The target is a PB1 domain-containing protein from Schistosomatidae.

Target sequence: MLAIKFFIYNPECSIPITYRLQWSLFKNMDWNKLIKKLHEITHKQYSGFTLTWNDGFHNCIITDVKDILRAVEYMQTKQLHHDDCLHIKVNSLPKSLPNENVFTISNSSK

Starting binder sequence: SDEEQFSKLSDNEKLAFLMALFNKVRDDPELGEEARRFFRRVNRENRGKEDLSVDPAAGLKMFRKLLRRYREMQ

Every structure and effect reported here is a computational prediction, not a measurement.

In trial 1, with N23R in place in the binder's second helix, predicted binding falls. Neither this variant nor the starting design can be placed reliably on the target, so contacts cannot explain the decline. The starting design remains the incumbent, the best design so far, on which the next trial is built.

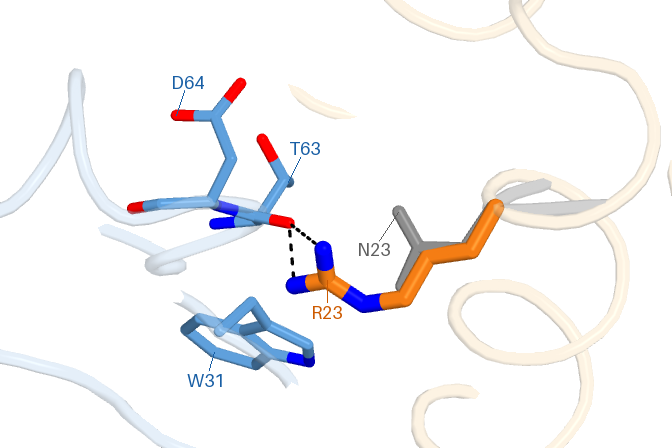
N23R near target Trp31, Thr63 and Asp64, with the old binder laid onto the new pose, the old side chain in gray, the new one in orange and target residues in blue. These views use one predicted model apiece and draw its polar contacts as dashes; the text goes by what most predictions agree on, which may be fewer bonds.

Following L9M in trial 2, the binder is predicted to hold the target about as tightly as the incumbent does. One hydrophobic side chain replaces another in the loop after the first helix, and the binding mode stays uncertain. Leu9 is retained.

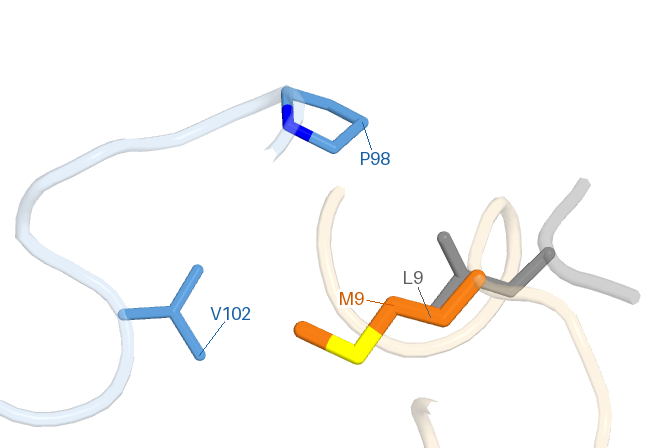
L9M, shown with target Pro98 and Val102.

For the F63H variant of trial 3, we expect binding on par with the incumbent's. A smaller, more polar ring in the fourth helix leaves the binder without a well-defined position on the target, and it is not adopted.

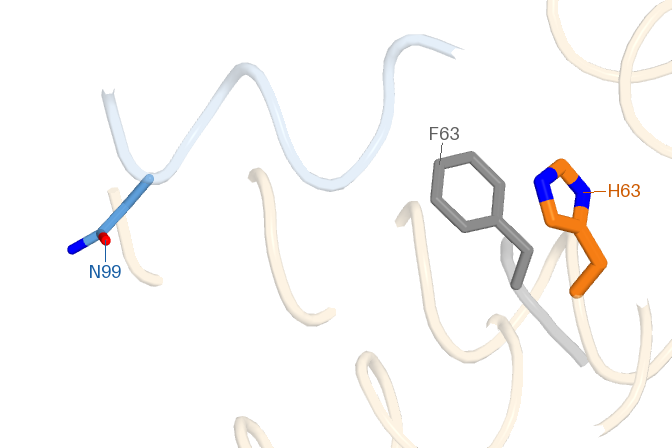
F63H, shown with target Asn99.

Were the binder to take on R36W, as in trial 4, the predicted result would be weaker binding. A bulky aromatic group replaces a positive charge in the third helix, but neither structure is dependable enough to show why this hurts. The binder keeps Arg36.

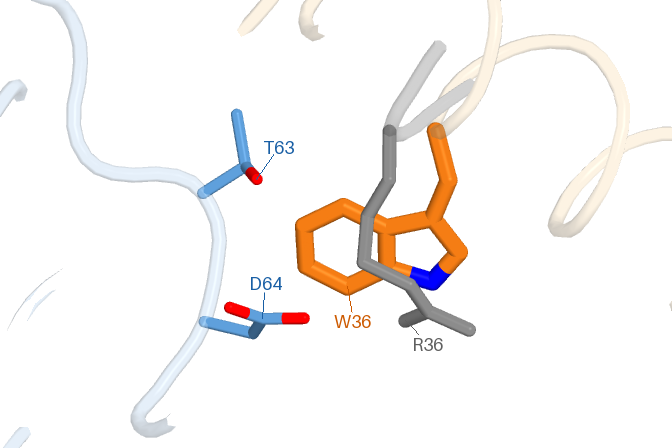
R36W, shown with target Thr63 and Asp64.

Modeling suggests that upon Y70A, in trial 5, the binder roughly retains its affinity. Removing this ring from the fourth helix leaves the docking unresolved, and the incumbent stands.

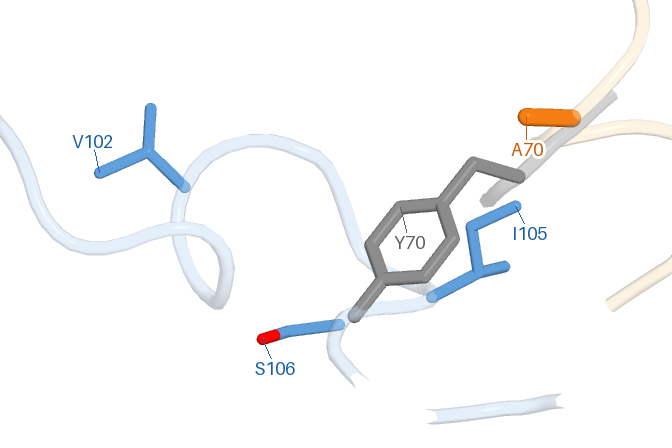
Y70A, shown with target Val102, Ile105 and Ser106.

With F63I in place in trial 6, predicted binding rises. The binder now adopts a credible pose, although Ile63 in its fourth helix makes no consistent contact with the target. The smaller, β-branched side chain may act indirectly, through the way the binder's helices fit together. This variant becomes the incumbent.

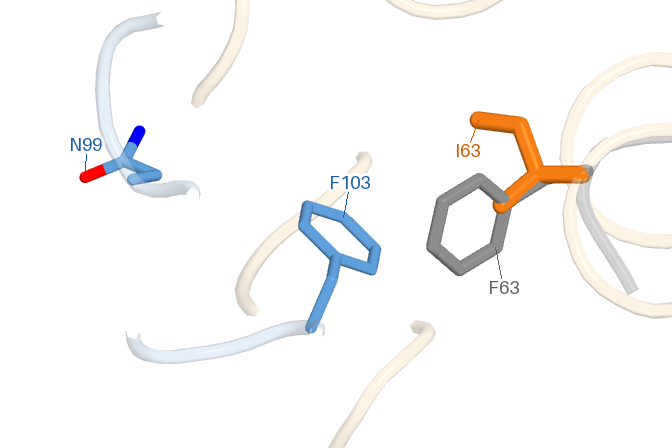
F63I, shown with target Asn99 and Phe103.

Following N43L in trial 7, the binder is expected to bind far less tightly. Asn43, in its third helix, rests against target Cys60 and Ile61 and hydrogen-bonds to the backbone of the latter. Leucine is similar in size but its side chain cannot form such a bond, which may be why the variant has no reliable placement. Asn43 is retained.

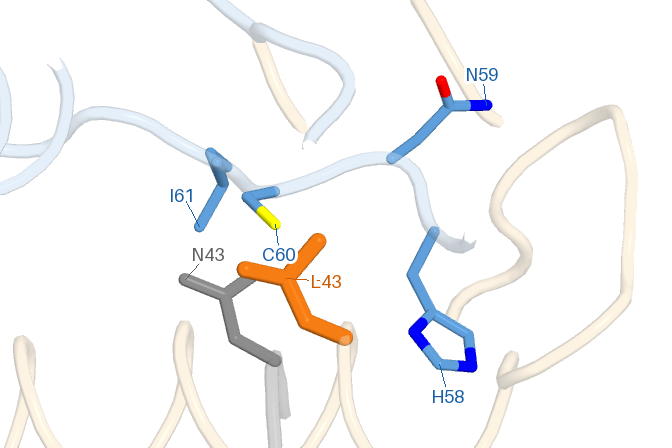
N43L, shown with target His58, Asn59, Cys60 and Ile61.

For the A20G variant of trial 8, we expect stronger binding than the incumbent's. Alanine and glycine at this second-helix position both only graze target Leu93 and Leu97, and binder Leu15 loses its packing against target Ile61. Removing the methyl group may let the helix settle differently, but the contacts do not explain the gain. A20G is carried forward.

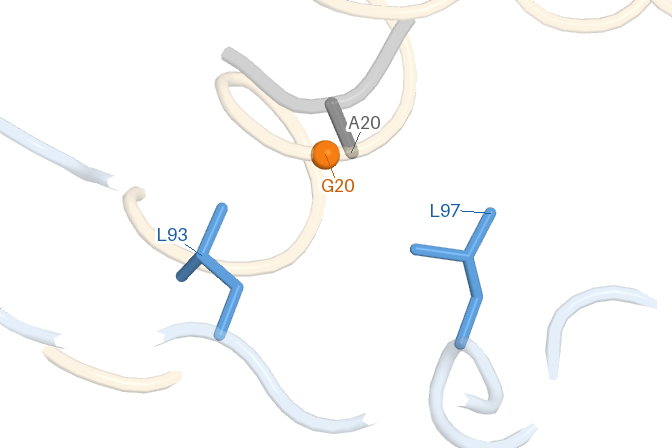
A20G, shown with target Leu93 and Leu97.

Were the binder to take on F39A, as in trial 9, the predicted result would be a large loss of binding. Phe39 projects from the binder's third helix onto target Ile61 and Thr63, whereas the alanine variant cannot be docked with confidence. A methyl group is probably too small to cover the nonpolar surface buried by the ring. The substitution is discarded.

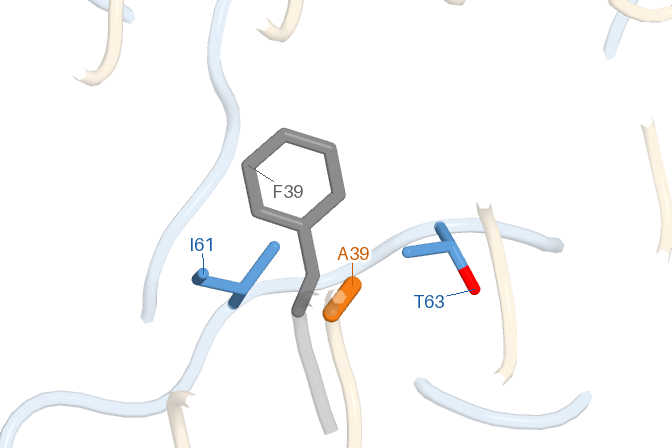
F39A, shown with target Ile61 and Thr63.

Modeling suggests that upon I63L, in trial 10, the binder loses much of its affinity. Binder Ile63 has no persistent target contact, yet exchanging it for its isomer leaves the pose undefined. Since phenylalanine and histidine also give uncertain poses, side-chain shape appears to matter more here than hydrophobicity alone. Isoleucine stays.

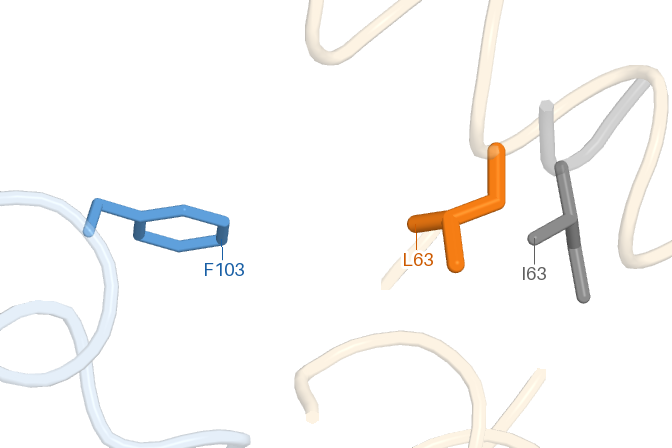
I63L, shown with target Phe103.

With F22M+L52M in place in trial 11, predicted binding falls sharply. In the binder's second helix, Phe22 lies against target Thr63, which Met22 scarcely reaches. In the loop after the third helix, Met52 keeps leucine's contacts with target Asn59 and Ile61. Binder Asn23 gains a hydrogen bond to target Trp31, but binder Met19 comes away from target Thr50 and Leu93. Loss of the ring is a plausible cause, although neither substitution is tested alone. Both are dropped.

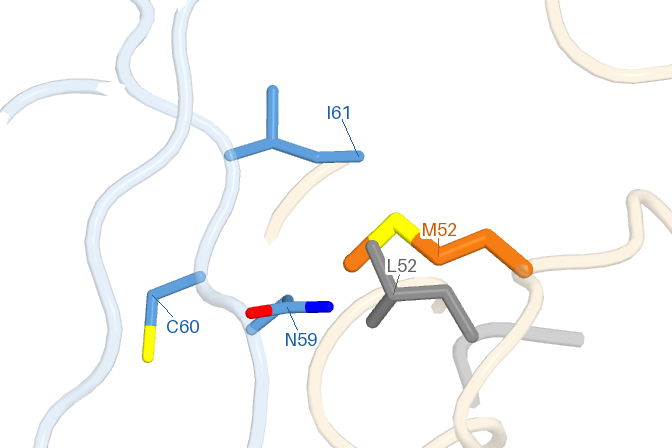
L52M, shown with target Asn59, Cys60 and Ile61.

Following L15D in trial 12, the binder is predicted to bind far less tightly. Leu15, in its second helix, brushes target Ile61, while aspartate finds no lasting partner. Binder Arg40 gains salt bridges to target Asp64 and Asp67, but binder Asp2 and Gln5 lose their hold on target Phe103. A carboxylate may be poorly tolerated beside a hydrophobic patch, with effects reaching the first helix. The incumbent is unchanged.

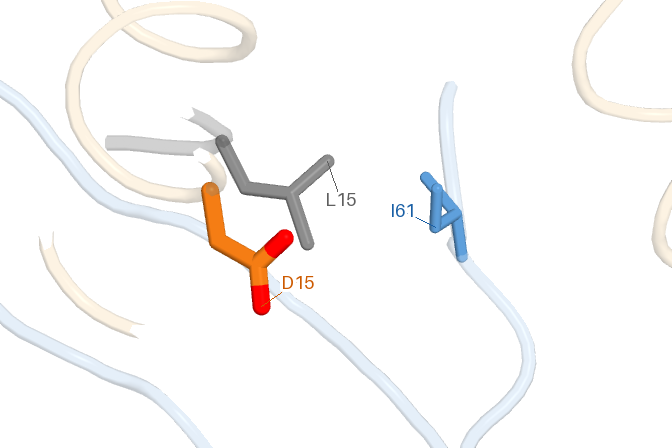
L15D, shown with target Ile61.

For the I63K variant of trial 13, we expect weaker binding than the incumbent's. Neither side chain engages the target consistently, but the binder shifts. The backbone of its Ala16 gains a hydrogen bond to target Thr50, while its Gln5 and Phe6 leave target Val102 and Phe103, respectively. This again suggests that position 63 influences how the whole binder sits. Lysine is not adopted.

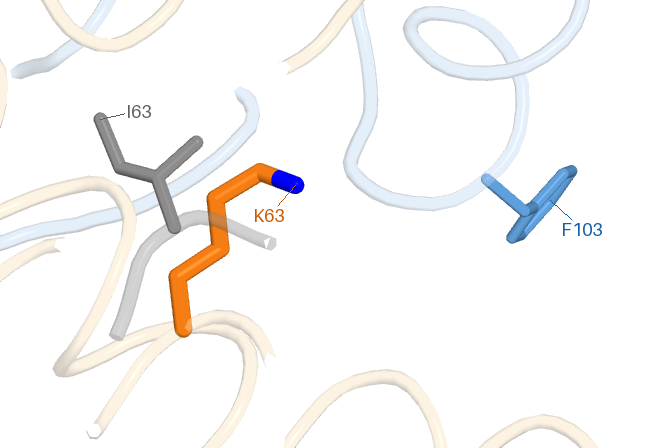
I63K, shown with target Phe103.

Were the binder to take on Q5R+N46L, as in trial 14, the predicted result would be a steep loss of binding. In its first helix, Gln5 contacts target Val102 and Phe103, whereas Arg5 keeps only Val102 and hydrogen-bonds to that residue's backbone. In its third helix, Asn46 skims target His58, and Leu46 bonds to that histidine through its own backbone. Meanwhile, binder Arg47 stops packing against target His58, and binder Arg36 against target Thr63. The lost packing may outweigh the new bonds, but the substitutions cannot be judged separately. Neither is kept.

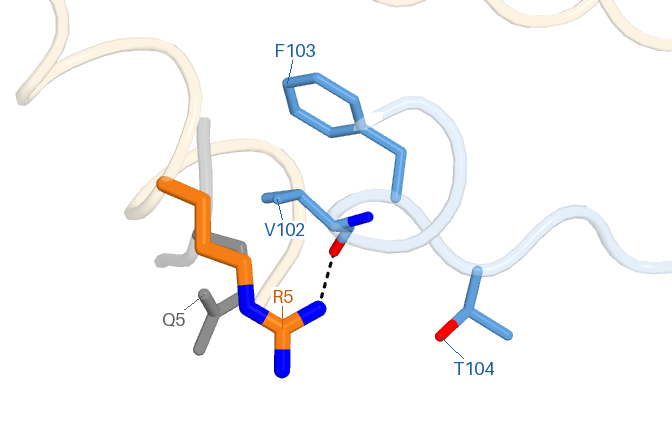
Q5R, shown with target Val102, Phe103 and Thr104.

Modeling suggests that upon V42Q+N43W, in trial 15, the binder retains about the same affinity. In its third helix, Gln42 gives up valine's contact with target Ile61. Trp43 lacks asparagine's bond to the target backbone but spreads across target Thr50, Thr52, Asn59 and Ile61. The pose shifts, and binder Arg36 forms a salt bridge with target Asp64. The broad indole surface may help offset the losses in a different arrangement. The incumbent stands.

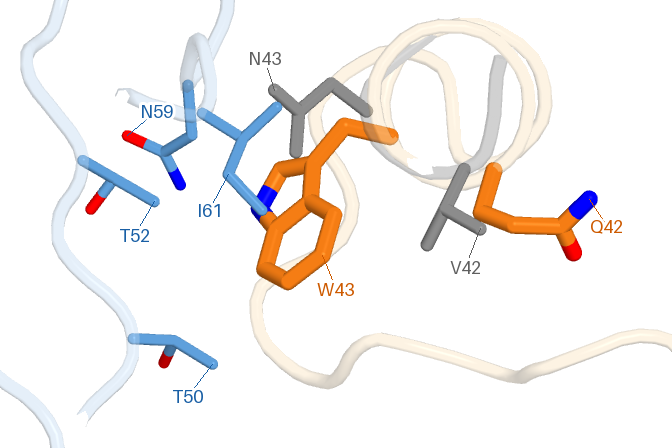
V42Q+N43W near target Thr50, Thr52, Asn59 and Ile61, with the old binder laid onto the new pose.

With N43T in place in trial 16, predicted binding rises. Threonine preserves the hydrogen bond to the backbone of target Ile61 and the contact with Cys60, while trading packing on Ile61 for His58. Elsewhere, binder Leu9, Leu15 and Ala16 gain contacts with target Pro98, Ile61 and Leu93, respectively, though binder Phe17 and Met19 lose some packing. A compact polar side chain seems to satisfy the target strand while letting the binder sit more favorably. N43T joins the incumbent.

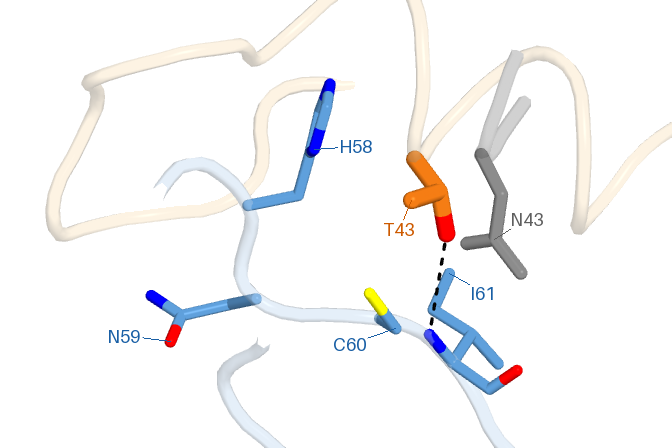
N43T, shown with target His58, Asn59, Cys60 and Ile61.

Following E13Q+F17L in trial 17, the binder is expected to bind more tightly. Both positions lie in its second helix. Glu13 has no stable partner, whereas neutral Gln13 lies against target Leu93 and Leu97. Leu17 keeps phenylalanine's contact with target Phe103 and exchanges Pro98 and Glu100 for Leu93 and Asn99. Binder Lys8, Leu9 and Asn12 also gain packing. Removing a charge beside the target's leucines and trimming a bulky ring could each help, but their contributions are not separated. Both are carried forward.

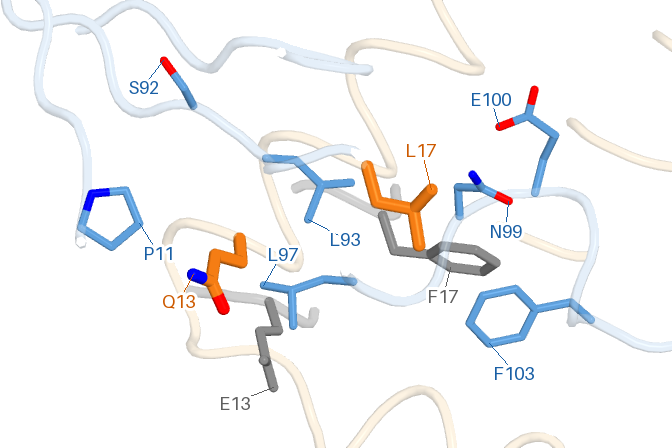
E13Q+F17L, shown with target residues including Leu93, Leu97, Asn99, Glu100 and Phe103.

For the T43L+L52Y variant of trial 18, we expect far weaker binding than the incumbent's. Beforehand, binder Thr43 bonds to the backbone of target Ile61, and binder Leu52 reaches from its loop to target Asn59 and Ile61. Afterward, no trustworthy pose remains. The result echoes N43L, although the larger tyrosine may also contribute. The pair is discarded.

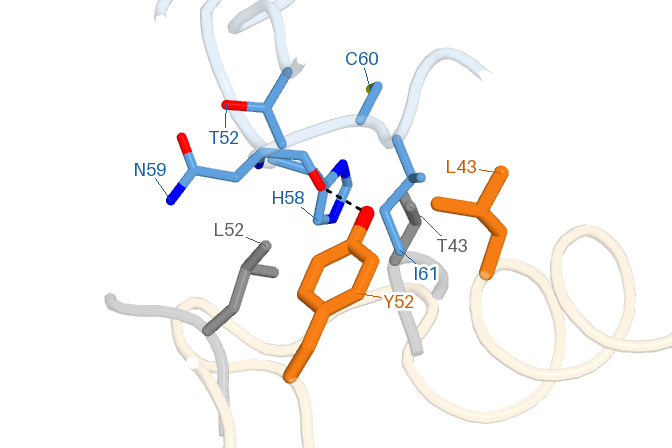
T43L+L52Y, shown with target Thr52, His58, Asn59, Cys60 and Ile61.

Were the binder to take on A16V+F39W, as in trial 19, the predicted result would be a large loss of binding. Ala16, in its second helix, sits against target Phe49 and Leu93, with its backbone hydrogen-bonded to target Thr50. Valine adds packing on target Gly48 and Thr50 but loses that bond, and binder Leu15 also parts from Thr50. In the third helix, Trp39 meets target Ile61 and Thr63 as phenylalanine does. Extra bulk at position 16 may hold the helix off the target strand, though an effect of tryptophan cannot be excluded. Neither substitution is kept.

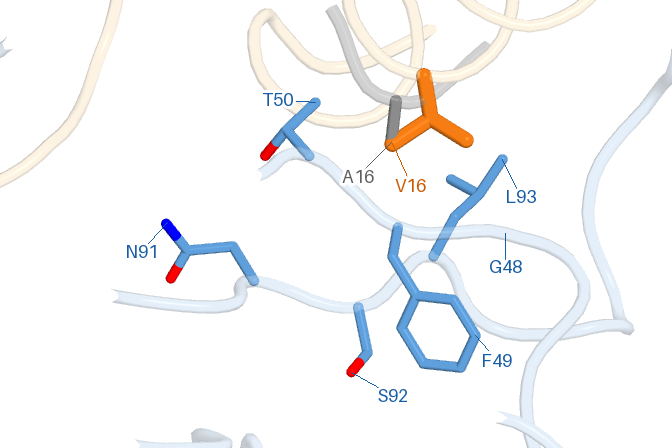
A16V, shown with target residues including Gly48, Phe49, Thr50 and Leu93.

The best design overall carries E13Q+F17L+A20G+N43T+F63I. It has a confidently modeled interface and is predicted to bind far better than the starting design.

Final binder sequence: SDEEQFSKLSDNQKLALLMGLFNKVRDDPELGEEARRFFRRVTRENRGKEDLSVDPAAGLKMIRKLLRRYREMQ

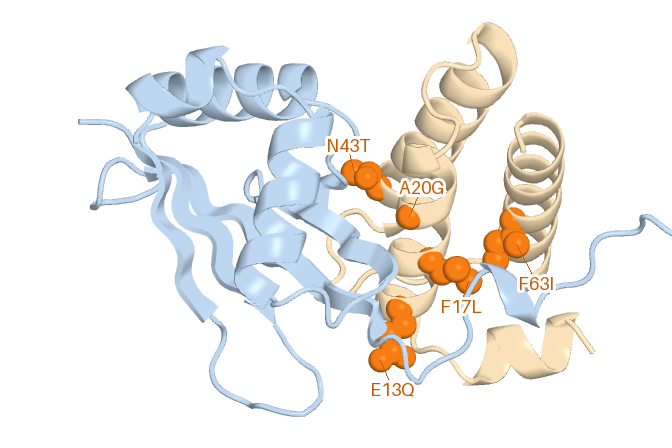
The whole final complex, with the target in pale blue, the binder in pale orange and the side chains that differ from the start as orange spheres.

The predictions favor a binder that covers the target's hydrophobic patches while hydrogen-bonding to its strands. Around target Ile61, this means nonpolar side chains at binder positions 15, 39, 42 and 52, with a ring much preferred to alanine at 39. Position 43 does best with a small polar residue, threonine ahead of asparagine, that bonds to the backbone of target Ile61. Tryptophan is tolerated there alongside V42Q, in a shifted pose and without gain.

Facing target Phe49, Thr50, Leu93 and Leu97, the favored second helix has small residues at 16 and 20, together with the pairing of neutral Gln13 and aliphatic Leu17. Target Phe103 is surrounded by the binder's hydrophobic Phe6, Leu17, Leu60, Leu67 and Ile63, the last of which makes direct contact in the final design. Polar interactions complete the modeled interface: binder Asn23 with target Trp31, binder Arg36 with target Asp64, and binder Arg47 with target His58.

The predictions disfavor leucine at binder position 43, aspartate at 15, alanine at 39 and every tested alternative to isoleucine at 63. Arginine at 23 and tryptophan at 36 also fare worse, though they are tried only in the starting design. F22M+L52M, Q5R+N46L, T43L+L52Y and A16V+F39W are strongly disfavored as pairs, with the share of each substitution unresolved.